# Side-chain swaps in a minibinder against a Bacteroidia prolyl isomerase

This site on a Bacteroidia peptidyl-prolyl cis-trans isomerase mixes aromatic and aliphatic side chains with charged groups and exposed backbone. A binder must cover the nonpolar surface without leaving the polar groups buried and unpaired.

Target sequence: MRKISFLIALMLTSAMAFSQSTKVLIETTKGNITVVLYDDTPLHRDNFVKLAESGFYEGLLFHRVIKNFMIQGGDPMSKDAAPNARLGNGDPGYTIPAEIVYPKHFHKKGALAAARTGDNVNPERRSSGSQFYIVQGQPYTDMKLDQYEKALGRTFTTKERDAYATIGGTPHLDNQYTVFGEVVEGLGVVDKIAAVETGVADRPVEDVKIIKMTVLKEEANEKKPEATAQNDKSDKKPEKTKKAKKTKDSKKK

Starting 67-residue minibinder: MSVKEEVKPLLRKAQKMASANLNDRGEIEEFEKLLDAFEKVKDKGDEALEELKEKIEEFIKKVEEQQ

All structures and outcomes here come from prediction rather than measurement. Each design makes swaps in the binder and is compared with the baseline, the best design so far.

## 1. E32D and F38L

In binder helix 2, E32 hydrogen-bonds to and lies against target Y140 and Y148, while F38 covers target A151. The predicted binding verdict is a worsening, and the baseline stays. D32 keeps only the Y148 bond, and L38 grazes A151. Shorter reach at either position may be responsible.

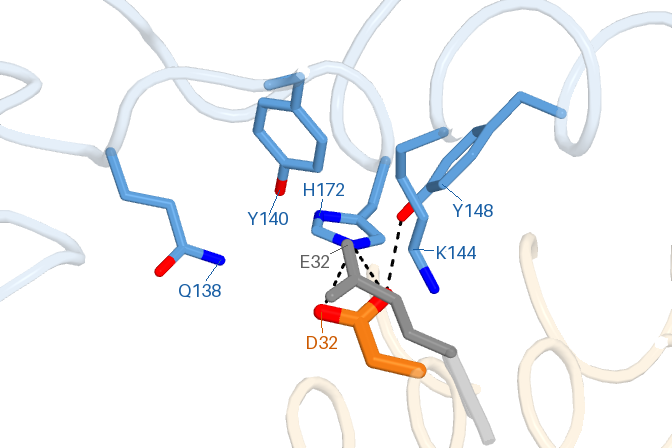
E32D beside target Y140 and Y148, with the old side chain gray, the new one orange and target residues blue. In every panel, a dashed line is a polar contact in that particular model; a bond that most other predictions lack is treated as absent in the text.

## 2. S19L, D36N and F38V

S19, in helix 1, hydrogen-bonds to target H172, Q176 and Y177. D36 pairs with target K144 and Q147, and F38 meets target A151. The mutant is classed as strongly affinity-reducing in prediction and is dropped. No reliable pose emerges, though leucine may be too bulky for the serine's space.

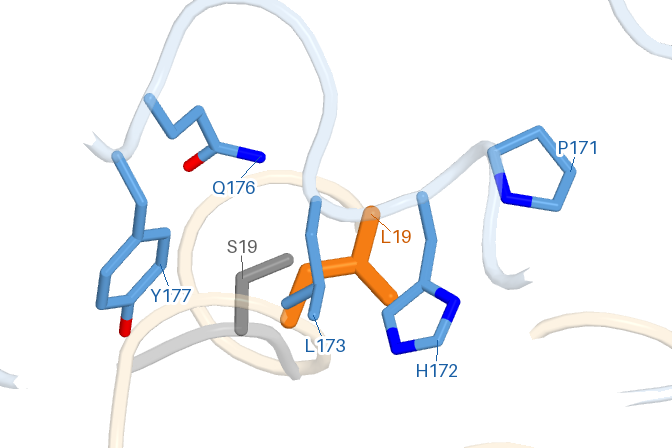
S19L, overlaid on the baseline pose, near target H172, Q176 and Y177.

## 3. K16R and E39R

K16, in helix 1, sits near the like-charged target R125, and E39, in helix 2, rests against target Q147. For predicted binding, the pair is beneficial and joins the baseline. Both arginines keep the same neighbours, while the salt bridge to target K144 shifts from binder D36 to E32 and binder L11 reaches target A151. The benefit may therefore be indirect.

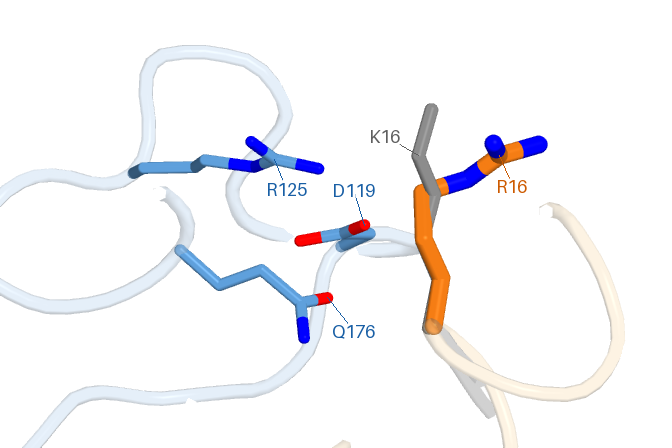
K16R with target D119, R125 and Q176.

## 4. R25M and D36E

In helix 2, R25 brushes target I66, and D36 both contacts and hydrogen-bonds to target Q147. Computed binding worsens greatly, so neither swap is kept. M25 gains packing against target I66 and F69, and E36 retains the hydrogen bond. These contacts do not explain the loss.

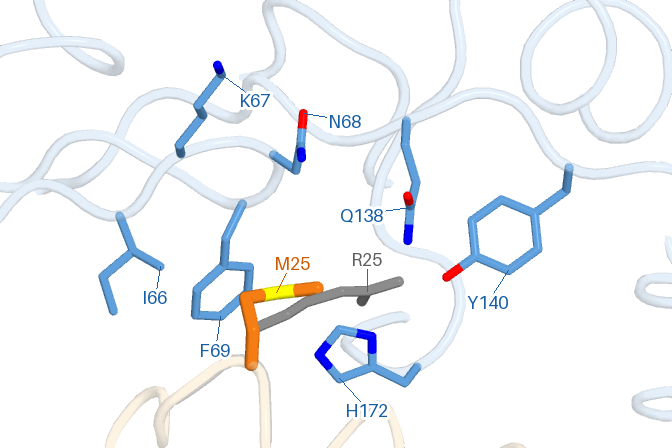
R25M near target I66, N68 and F69.

## 5. Q15V and R25P

Q15, in helix 1, lies against target H172 and bonds to its backbone, while R25 skims target I66. The prediction classes this mutant as affinity-reducing, and the baseline stands. V15 touches H172 without the bond, and P25 meets target I66 and F69. The missing bond, or proline's constraint on the helix, could outweigh the added packing.

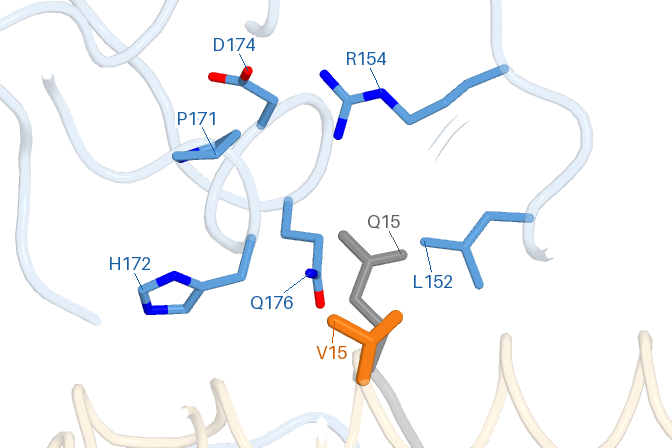
Q15V near target L152 and H172.

## 6. Q15N and S19A

Q15 and S19 both hydrogen-bond to the backbone of target H172, and S19 also bonds to target Q176 and Y177. For modelled binding, the swaps are beneficial and are carried forward. N15 keeps the H172 bond and adds contact with target L152. A19 retains its backbone bond to Y177 and nestles against target H172 and L173, suggesting that a small nonpolar group can stand in for serine's hydroxyl.

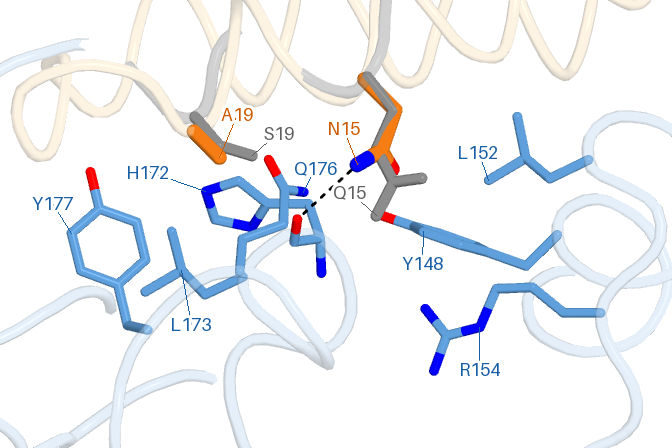
S19A and Q15N with target L152, H172, L173 and Y177.

## 7. L22M, N23V and Q67T

Loop residue L22 sits among target F69, A115, Y133, L173 and Y177, its backbone bonded to target R64 and Y177. N23 grazes target R64 and F69, and the binder's terminal Q67 has no steady partner. The verdict is much worse predicted binding, and the design is discarded. M22 gains target M70 but loses A115 and the Y177 bond, while V23 and T67 make only glancing contacts. Methionine may seat the loop less well than branched leucine.

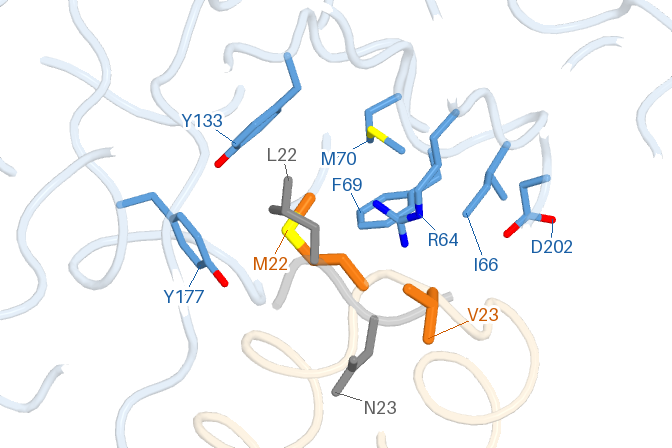
L22M and N23V among target R64, F69, M70 and Y177.

## 8. N21Y and L35R

Loop residue N21 hydrogen-bonds to the backbone of target G118 and, through its own backbone, to target Y177. L35, in helix 2, covers target Y148 and L152. The mutant is computed to be strongly affinity-reducing and is set aside. Its placement is uncertain. Tyrosine could crowd the loop, and arginine would bring charge onto a nonpolar patch.

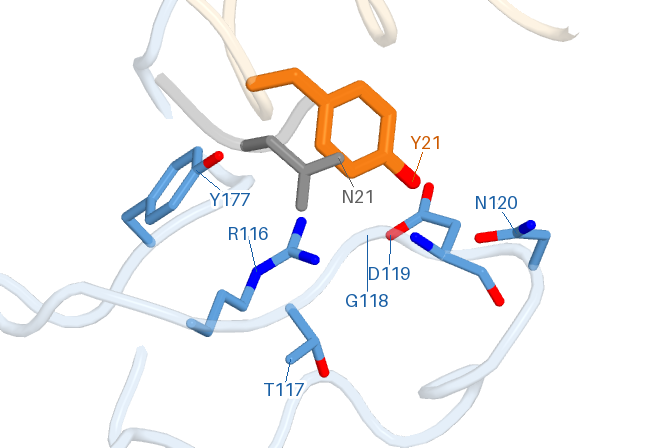
N21Y, overlaid on the baseline pose, near target G118 and Y177.

## 9. N15V and N21R

N15 touches target L152 and bonds to the backbone of target H172, while N21 bonds to target G118 and Y177. For predicted binding, the pair is highly detrimental and is not adopted. V15 merely rests on H172, and R21 keeps only the Y177 bond. Losing two bonds to the target backbone is a likely cause.

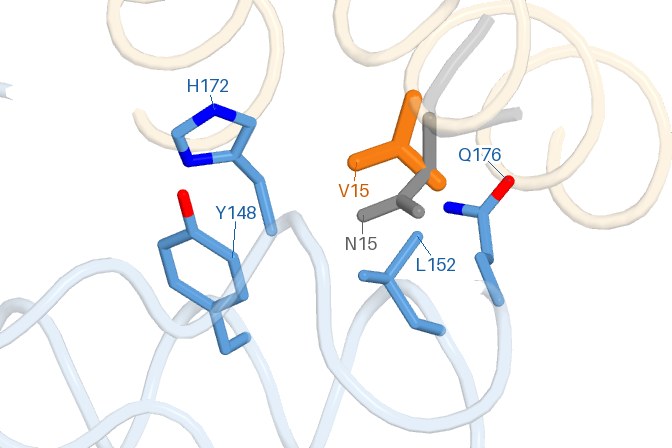
N15V with target Y148, L152 and H172.

## 10. D24L and I28T

Loop residue D24 lightly touches target R64 and I66, and I28, in helix 2, lies on target F69 and H172. Modelled binding worsens sharply, leaving the baseline unchanged. There is no dependable pose to inspect, but threonine may weaken the aromatic contacts, or leucine may disturb the loop.

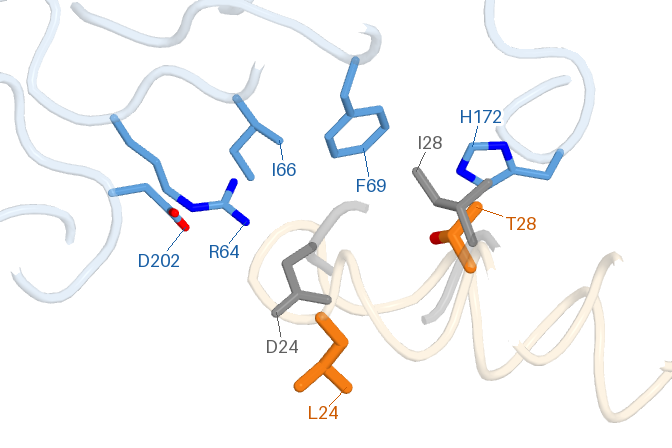
I28T and D24L near target R64, I66, F69 and H172.

## 11. L22F, E32Q and L35I

L22 fills the pocket around target Y133 and Y177, E32 bonds to target Y140 and Y148, and L35 covers target Y148 and L152. The predicted classification is strongly affinity-reducing, and none is retained. The complex cannot be placed with confidence. Phenylalanine may overfill the pocket, although three contact points change at once.

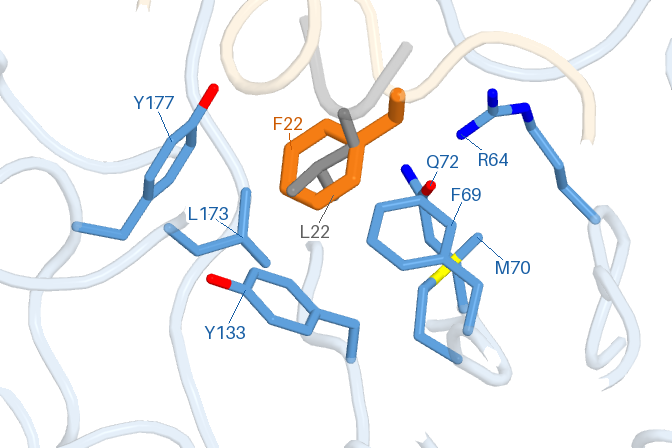
L22F among target F69, Y133, L173 and Y177.

## 12. R12M, A20S and D24G

R12, in helix 1, lies on target L152 and bonds to its backbone. In the loop, A20 brushes target Y177, and D24 skims target R64 and I66. For computed binding, the trio is beneficial and becomes the baseline. M12 keeps the L152 packing without the bond, while S20 and G24 remain peripheral. The contacts offer no clear reason, though glycine may ease the loop's turn.

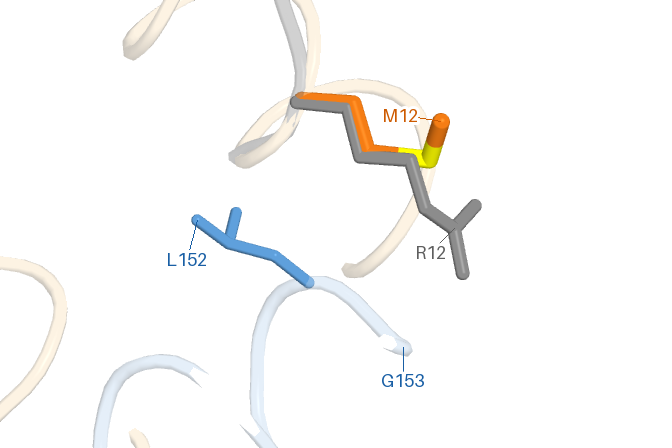
R12M beside target L152 and G153.

## 13. K8L and N23H

K8, in helix 1, grazes target K150 and A151, as loop residue N23 does target R64 and F69. Predicted binding is much worse, so the baseline holds. L8 settles on A151 and H23 stays marginal, but binder L35 and D36 lose packing against target L152 and Q147, respectively. A shift of helix 2 may contribute.

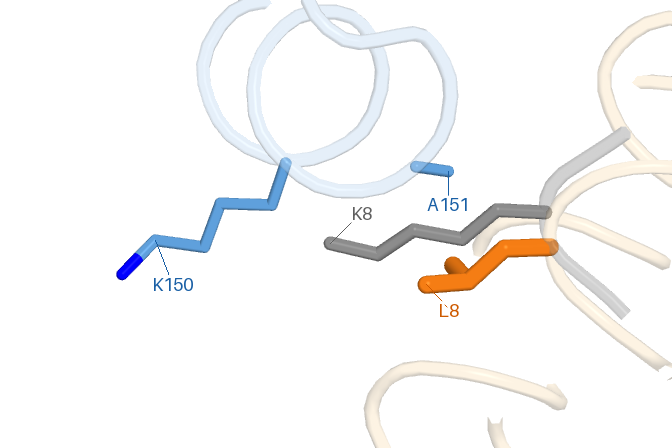
K8L beside target K150 and A151.

## 14. D36E, R39S and A48P

D36 and R39 both lean on target Q147, D36 also hydrogen-bonding to it, while A48, in helix 3, has no steady target contact. The mutant is predicted to be affinity-enhancing and is adopted. E36 meets Q147 without the bond, S39 scarcely reaches it, and P48 stays off the interface. Binder F31 gains target H172, perhaps through a small repositioning. D36E also appears in the unfavorable design 4, so it cannot be credited alone.

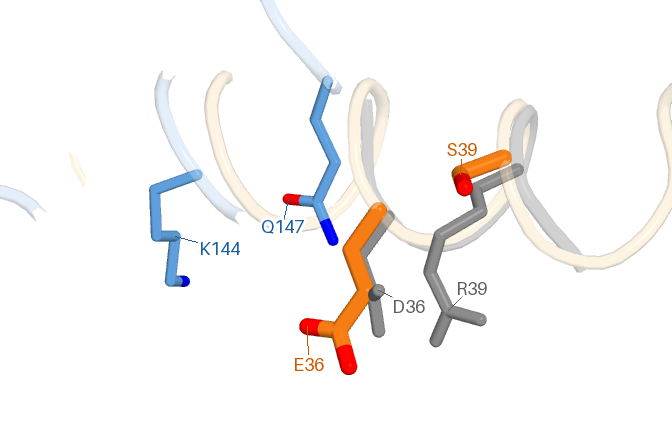
D36E and R39S with target K144 and Q147.

## 15. E32I and F38L

E32 bonds to target Y140 and Y148, and F38 covers target A151. For expected binding, the pair is very detrimental and is rejected. No trustworthy pose results. Isoleucine's side chain cannot accept hydrogen bonds from the tyrosines, but F38L, shared with design 1, may also matter.

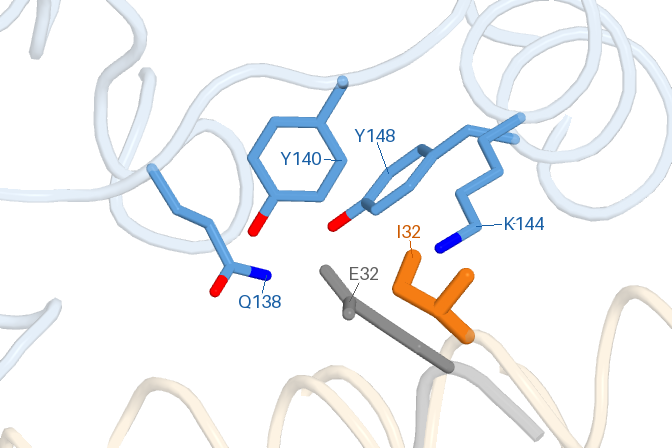
E32I near target Y140, K144 and Y148.

## 16. M12I and I28V

M12 rests on target L152, and I28 on target F69 and H172. Predicted binding is roughly steady, and the baseline is retained. I12 keeps L152 and V28 keeps H172, while both V28 and binder L22 lose F69. That contact seems dispensable in this setting.

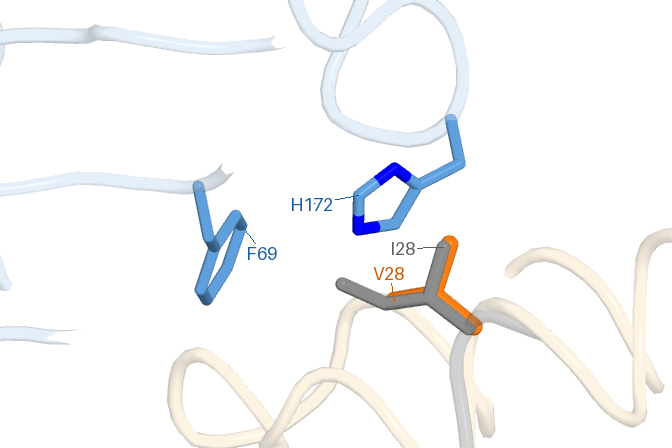
I28V with target F69 and H172.

## What the predictions favor

Design 14 is the best overall, with a confidently modelled interface and far better predicted binding than the start. It carries R12M, Q15N, K16R, S19A, A20S, D24G, D36E, E39S and A48P.

Final sequence: MSVKEEVKPLLMKANRMAASNLNGRGEIEEFEKLLEAFSKVKDKGDEPLEELKEKIEEFIKKVEEQQ

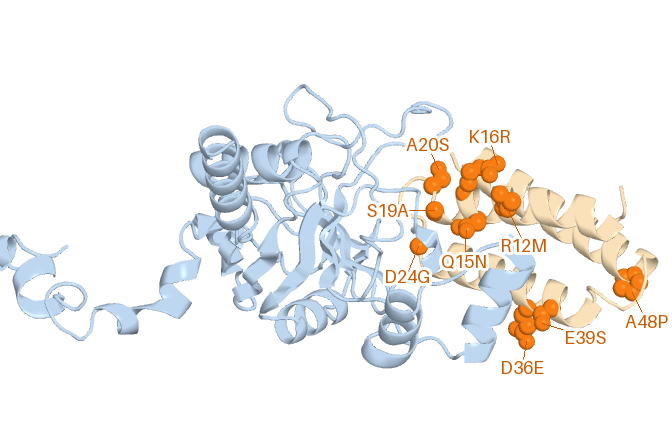
The final complex, with the target pale blue, the binder pale orange and side chains that differ from the start as orange spheres.

Because every design combines swaps, single-position preferences are inferences. In the binder's loop, the predictions favor L22 in the pocket lined by target Y133, L173 and Y177, with N21 bonded to the backbone of target G118. In helix 1, they favor an amide at 15 that reaches the backbone of target H172, a small residue at 19, and packing against target L152 from position 12. In helix 2, they favor an aliphatic residue at 28, glutamate at 32 for target Y140 and Y148, and nonpolar F31, L35 and F38 over target Y148, A151 and L152.

The predictions disfavor designs that enlarge binder positions 19 or 21, put valine at 15, or replace L22, E32, L35 or F38. Extra nonpolar contact from positions 8 or 25 is not enough to improve predicted binding in the combinations tried.